Designing a minibinder against a Micrococcaceae DUF6504 protein

The site on this DUF6504 domain-containing protein posed a problem of mixed chemistry. Its strands displayed aliphatic and aromatic side chains close to charged, mostly acidic ones, so a binder had to cover greasy surface without stranding those charges away from water. Nothing here was measured: the structures and outcomes are all predictions.

Target sequence: MSVDPSAHPAAATVWTTPAGAPERLVWCGRRFVVVAKPIAWMDRTSWWESPVRVAAGQAAQVVERPMWQVTAKALDNAELLIFDLAVSSGDQWPITAVYD

Starting binder, a helical protein of 68 residues: QREPFEEEEEYYEVRRYLLRLMRRYGILSFFLQNEEFLRAFQEAESAEELRRIFEELLEAFEYARRRQ

A model of the two together, with the target as the first chain:
């Protein structure tokens, strides 16, 4: 059985270590614990990735978005999932991909 | 010769691509339940290592499927 609530943009409620790495999250009402070292990268948006729309302000304002990929275990059934998360200023972090 | 963050971008792009392929091929559950493959994929330091681990995973999956 595959449960995929990606029919609309999803966010997770994320708790982090003092260093800022995700350690627990809630998604679709399910509690998850991160069980492997999270992988961090920077997602960059630049004018050359959108060539039909070029503006000096956009080129000068390359946006870097911190991302995490986490392997997490569901507390309800021990299911493992991998999430790509975008770091947010609050506790609600957008999910950009779920691998299940 | 590539620049360092061009290699970093390739690494992560390959990482996501291979995870999507695992899902598409129906082997993601097998991967997630195999601690050795999961750890190797987590600890890989290059796109080439990721691809090699993926190929080994496909071989292991095919072997396990045939024995069922």

In each round a script made replacements in the parent, meaning the best design so far. Replacements came in groups, so individual explanations are inferences.

Round 1. F5W with R15L underperformed the parent in silico by a wide margin. The variant could not be placed reliably on the target. In the first helix, binder Arg15 had lain against target Ile39 and hydrogen-bonded to Gln69, while binder Phe5 only grazed target Arg44. Leucine cannot make that side-chain hydrogen bond, a plausible cost, though the bulkier Trp5 may have contributed.

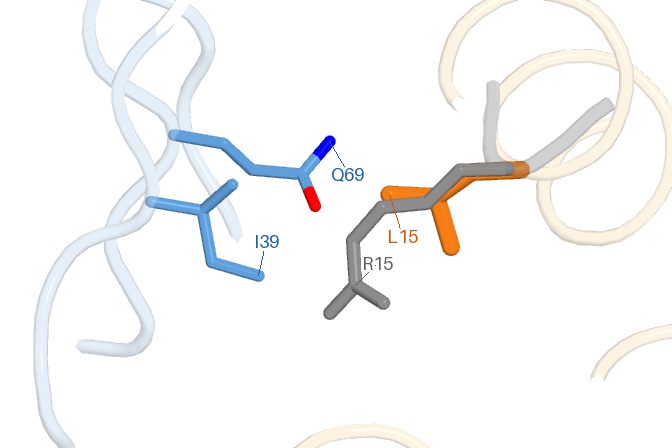
R15L near target Ile39 and Gln69, overlaid on the parent's pose, with the old side chain gray, the new one orange and target residues blue. These views use one predicted model apiece and draw its polar contacts as dashes; the description keeps to bonds found in a majority of the models.

Round 2. L28I and L32W together underperformed badly in silico, leaving the binding mode uncertain. Both leucines sat in the binder's second helix, Leu28 against target Tyr99 and Asp100, and Leu32 against Leu80 and Ile82. Branching near the backbone at 28 or a large indole at 32 could have spoiled that fit.

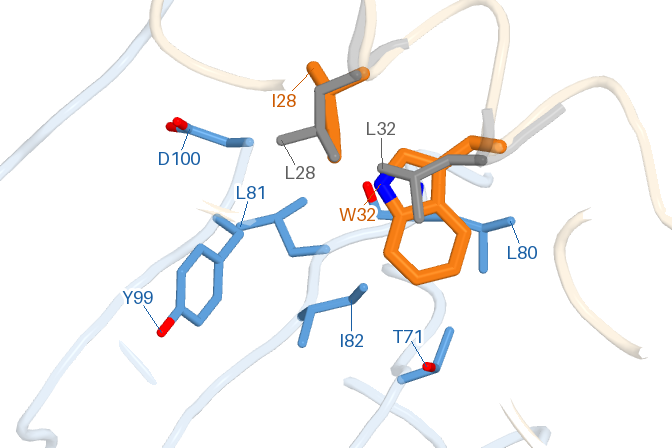
L32W and L28I overlaid on the parent's pose, near target Leu80, Ile82, Tyr99 and Asp100.

Round 3. Pairing R15E with L32W also produced severe underperformance in silico. No dependable complex emerged. Glutamate shortened the binder side chain that had reached target Ile39 and Gln69, and reversed its charge near an acidic surface. Trp32 had now appeared in two heavy losses, but never alone.

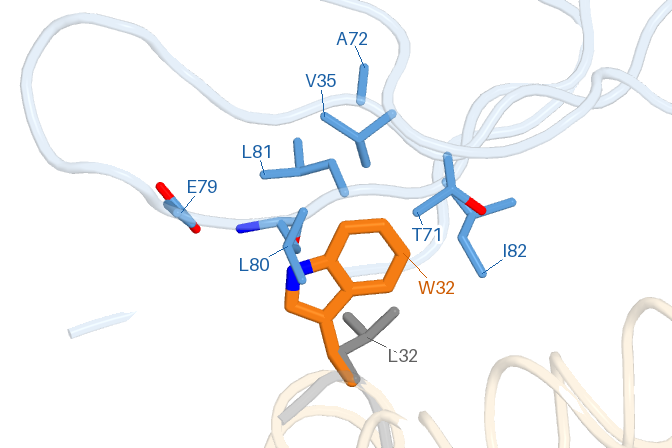
L32W overlaid on the parent's pose, among target Thr71, Leu80, Leu81 and Ile82.

Round 4. With L19V and R20V, the design fell far below the parent in silico. Its position on the target became doubtful. Binder Leu19 had covered target Ile82 and Tyr99 from the first helix, whereas Arg20 only brushed Tyr99. Valine has less reach than leucine and favors helices less, so two adjacent valines may have compromised both packing and helix stability.

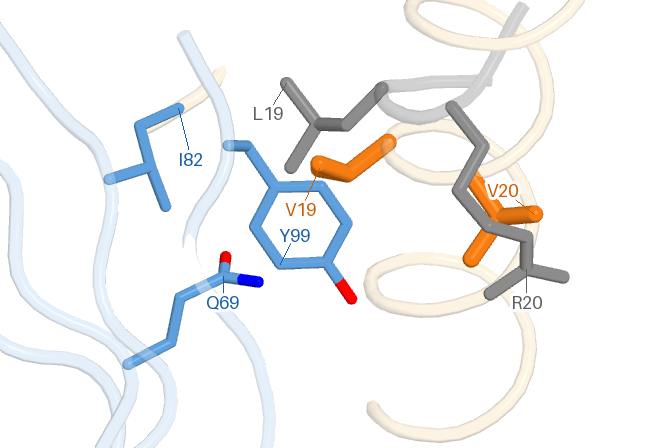
L19V and R20V with target Gln69, Ile82 and Tyr99.

Round 5. The Y12R and L28K variant heavily underperformed in silico. Its docking was unresolved. Binder Tyr12, in the first helix, had rested on target Trp41, and Leu28 on Tyr99 and Asp100. Both replacements put flexible, charged side chains against aromatic surface, and any attraction between Lys28 and target Asp100 was apparently insufficient compensation.

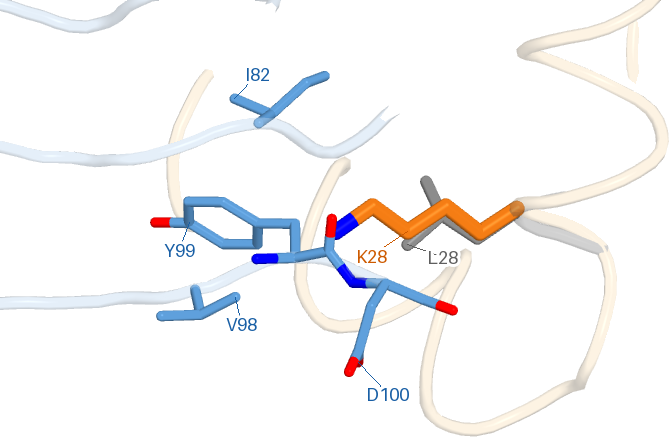
L28K overlaid on the parent's pose, beside target Ile82, Tyr99 and Asp100.

Round 6. R23D, F31H and L32N combined to underperform sharply in silico. The prediction settled on no trustworthy arrangement. Binder Arg23 had formed salt bridges with target Asp4 and Asp100 and a hydrogen bond to the Val98 backbone, so aspartate probably introduced repulsion. Asn32 also offered less nonpolar cover for target Leu80 and Ile82, while binder Phe31 had only skimmed Ile82.

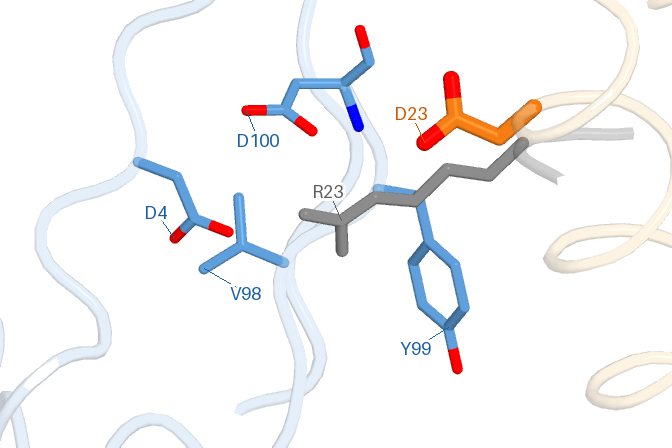
R23D overlaid on the parent's pose, facing target Asp4, Val98 and Asp100.

Round 7. For L19I, R23Y and L38Q, the in silico result was again far beneath the parent. No clear orientation was found. Tyrosine removed the binder's positive charge beside target Asp4 and Asp100, and isoleucine changed the shape presented to Ile82 and Tyr99. Binder Leu38, in the third helix, had made only marginal contact with target Thr71.

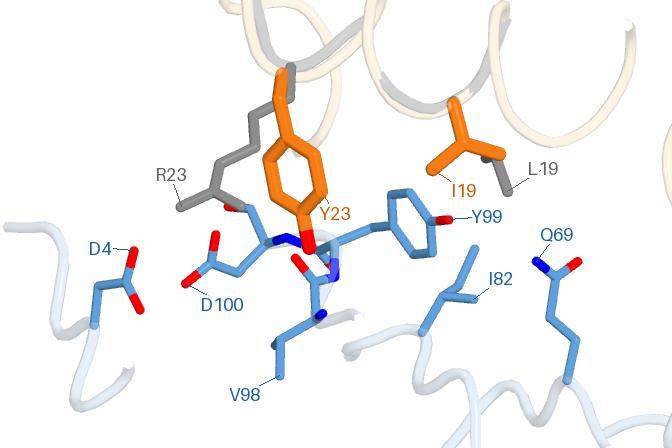
R23Y and L19I overlaid on the parent's pose, near target Asp4, Ile82, Tyr99 and Asp100.

Round 8. E8H with S29R outperformed the parent in silico, and both were carried forward. Binder Ser29, in the second helix, had had no stable partner, but the longer, cationic Arg29 formed a salt bridge with target Glu79. Position 8 made no persistent contact before or after. The bridge was the visible gain, although removing a negative charge near an acidic target may also have helped.

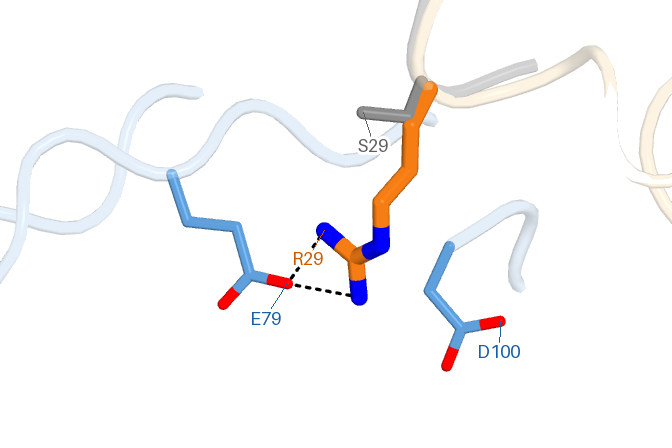
S29R with target Glu79 and Asp100.

Round 9. The combination R23K, Q42N and E62R outperformed in silico and became the new parent. In the round 8 design, binder Arg23 had retained only its hydrogen bond to the target Val98 backbone; Lys23 instead made a salt bridge with Asp100. In the third helix, Asn42 kept the hydrogen bond to the target Lys37 backbone but gave up Gln42's contact with Ala36. Position 62, in the fourth helix, had no regular target contact either way. The lysine bridge and the more positive net charge were both possible causes.

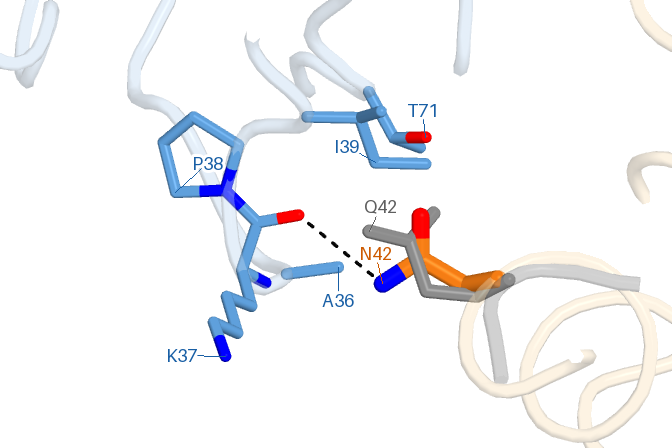
Q42N beside target Ala36, Lys37, Ile39 and Thr71.

Round 10. Introducing R2P and Y12M gave a design that outperformed its parent in silico, so both stayed. Binder Tyr12 had contacted target Ile39 and Trp41 and hydrogen-bonded to the Ala40 backbone. Met12 gave up that bond, kept both nonpolar contacts and also reached Gln69, perhaps because a flexible side chain followed the surface better than a rigid ring. Position 2, in a loop, made no sustained target contact, though an indirect effect of proline remained possible.

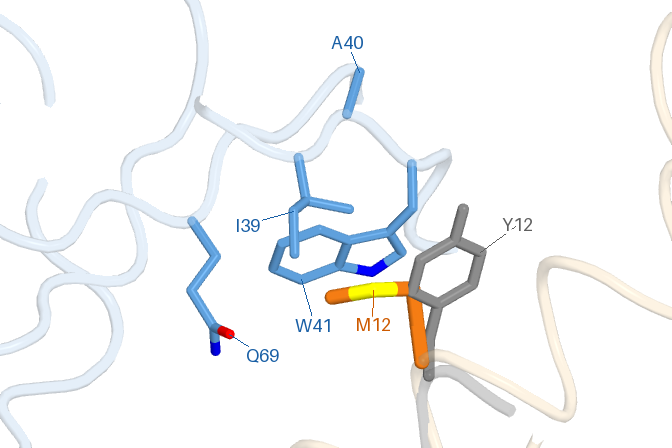
Y12M with target Ile39, Ala40, Trp41 and Gln69.

Round 11. R16Y plus L28E underperformed drastically in silico. The complex was no longer predicted with any certainty. Binder Arg16, in the first helix, had lain against target Trp41 and formed a salt bridge with Asp84, which tyrosine cannot do. Glu28 meanwhile put a carboxylate where leucine had touched target Tyr99 and Asp100, inviting repulsion.

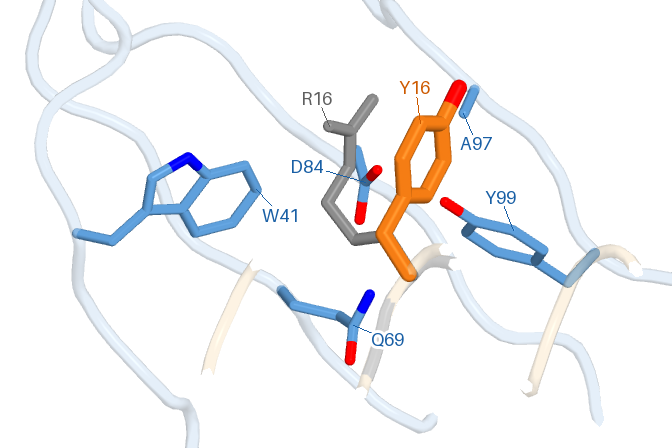
R16Y overlaid on the parent's pose, near target Trp41, Asp84 and Tyr99.

Round 12. R16K and L32Y left the design about level in silico, and the parent was retained. Binder Lys16 still touched target Trp41 but lacked the Asp84 bridge. Tyr32 kept target Leu80 and Ile82, added Leu81 and hydrogen-bonded to the backbones of Ile82 and Tyr99, while binder Arg29 lost its bridge to Glu79. Gains and losses may have cancelled. Position 32 could evidently accommodate an aromatic ring, so the tryptophan results implied no general ban.

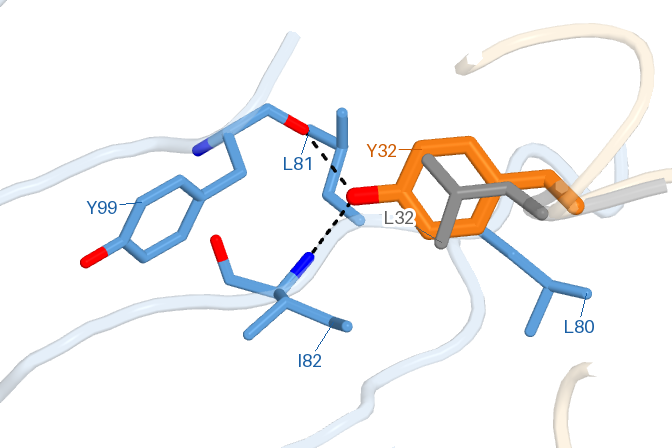
L32Y with target Leu80, Leu81, Ile82 and Tyr99.

Round 13. F5Y with R29Q roughly matched the parent in silico and was not adopted. Binder Phe5 had come to rest against target Met42, a contact Tyr5 did not maintain. Gln29 lost the bridge to target Glu79 and only grazed Asp100. The contacts did not explain the tie, which suggested that neither interaction was essential and cautioned against crediting round 8 to that bridge alone.

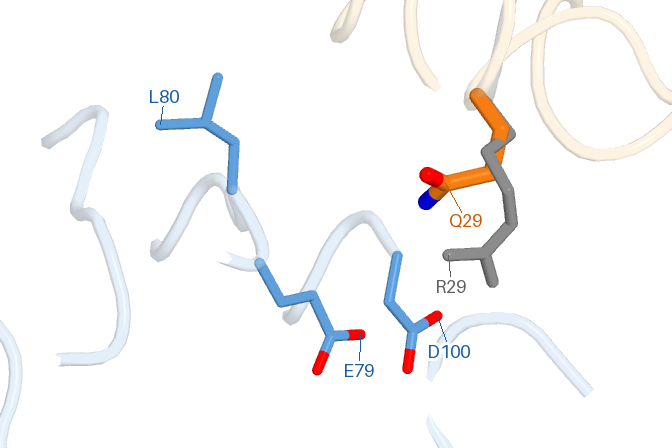
R29Q near target Glu79, Leu80 and Asp100.

Round 14. The E9L and L28W design underperformed in silico. Binder Leu9, in the first helix, traded a salt bridge with target Arg44 for glancing contacts with Trp41, Met42 and Arg44. Trp28 kept target Tyr99 and Asp100 and added Ile82, but binder Leu19 lost Ile82 and Arg29 lost Glu79. Binder Arg16 shifted from Trp41 to hydrogen-bond with Tyr99, which Arg20 also contacted. The larger ring may have gained surface by displacing its neighbors, with the missing Arg44 bridge another possible cost.

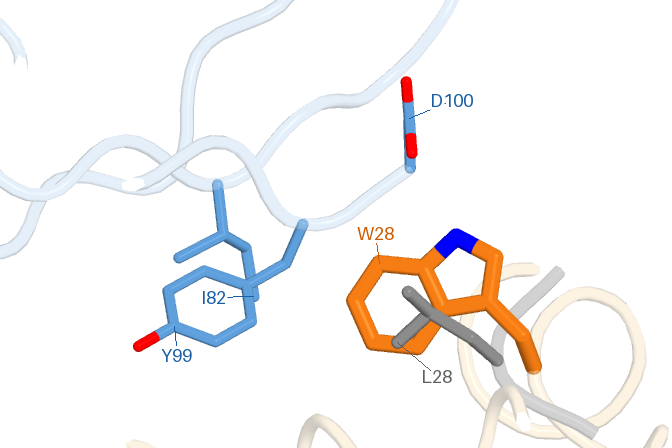
L28W against target Ile82, Tyr99 and Asp100.

Round 15. Combining L28Q and L38H led to underperformance in silico as well. Binder Gln28 preserved the contacts with target Tyr99 and Asp100 and added a hydrogen bond to the Asp100 backbone. However, His38 did not hold the contact that Leu38 now made with target Thr71, and binder Leu19 and Arg29 again lost Ile82 and Glu79, respectively. The new hydrogen bond apparently did not repay those losses.

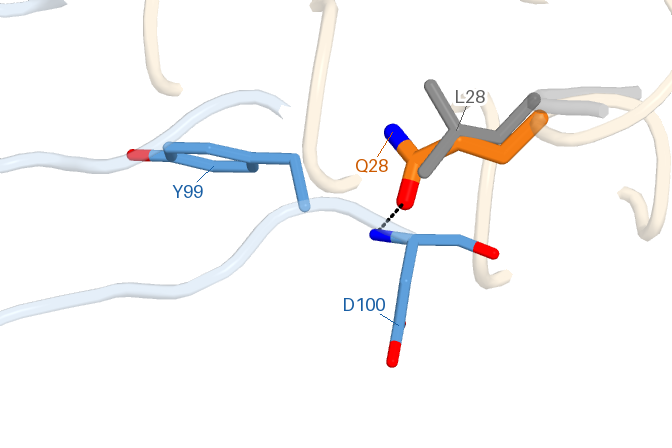
L28Q with target Tyr99 and Asp100.

Round 16. R15K, K23R and L38R jointly underperformed in silico to a large degree. No credible placement remained. Arginine at binder position 23 had been workable in earlier parents, making the other replacements likelier suspects. Lys15 kept the charge but lacked arginine's reach and hydrogen-bonding geometry toward target Gln69, while Arg38 put a long cation where leucine had met Thr71.

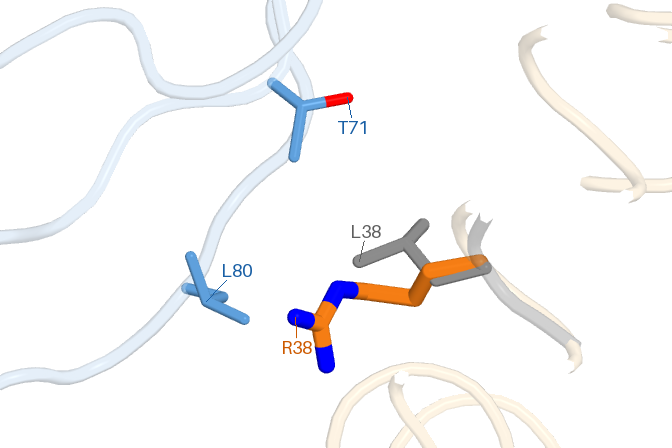
L38R overlaid on the parent's pose, near target Thr71 and Leu80.

Round 17. With F5Y and L19K, the variant trailed the parent badly in silico. Its binding mode could not be established. Since F5Y had been tolerated in round 13, suspicion fell mainly on binder Lys19, which would place a charge on the nonpolar patch formed by target Ile82 and Tyr99.

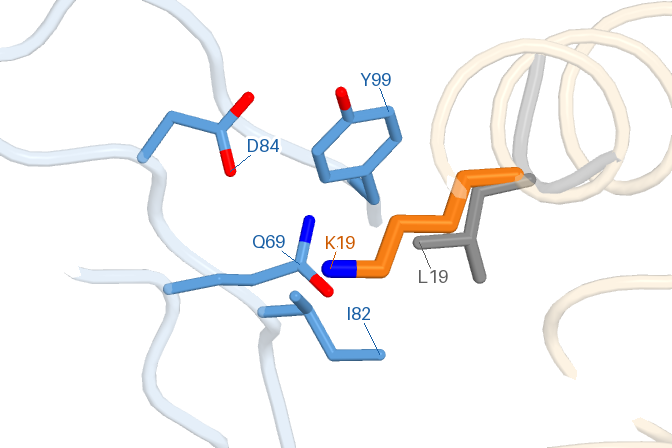
L19K overlaid on the parent's pose, near target Ile82, Asp84 and Tyr99.

The best design was the one from round 10, carrying R2P, E8H, Y12M, R23K, S29R, Q42N and E62R. It far outperformed the start in silico and had a confidently predicted interface. In that model, binder His8 touched target Trp41 and hydrogen-bonded to the Ala40 backbone, and Asn42 hydrogen-bonded to Thr71.

Final sequence: QPEPFEEHEEYMEVRRYLLRLMKRYGILRFFLQNEEFLRAFNEAESAEELRRIFEELLEAFRYARRRQ

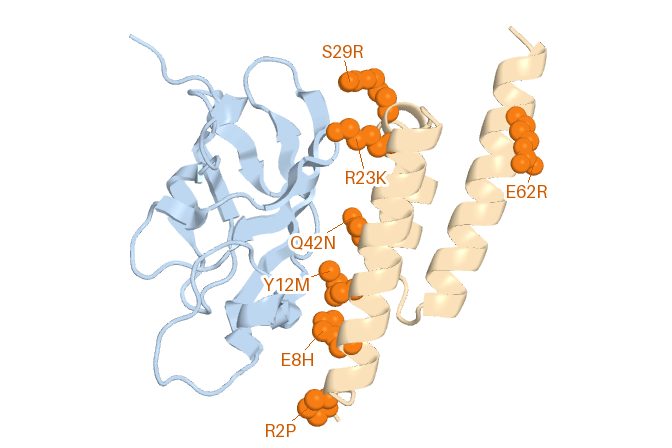
The whole final complex, with the target pale blue, the binder pale orange and side chains that differ from the start as orange spheres.

For this target, the predictions favored a nonpolar center supplied by the binder's first two helices. Leucine at 19 and 28 covered target Ile82, Tyr99 and Asp100, and every variant that changed either did worse, though always with other replacements present. Position 32 suited leucine over target Leu80 and Ile82, with tyrosine tolerated. Methionine at 12 fitted against Ile39, Trp41 and Gln69, and leucine at 38 met Thr71.

Around that center, the predictions favored Arg15 spanning target Ile39 and Gln69, along with complementary charges: binder Glu9 to target Arg44, Arg16 to Asp84, Lys23 to Asp100 and Arg29 to Glu79. The Asp84 and Glu79 bridges appeared the more negotiable. They disfavored charged or beta-branched residues at 19 and 28, tryptophan at 28 or 32, acids facing Asp100 and substitutes for Arg15, even lysine.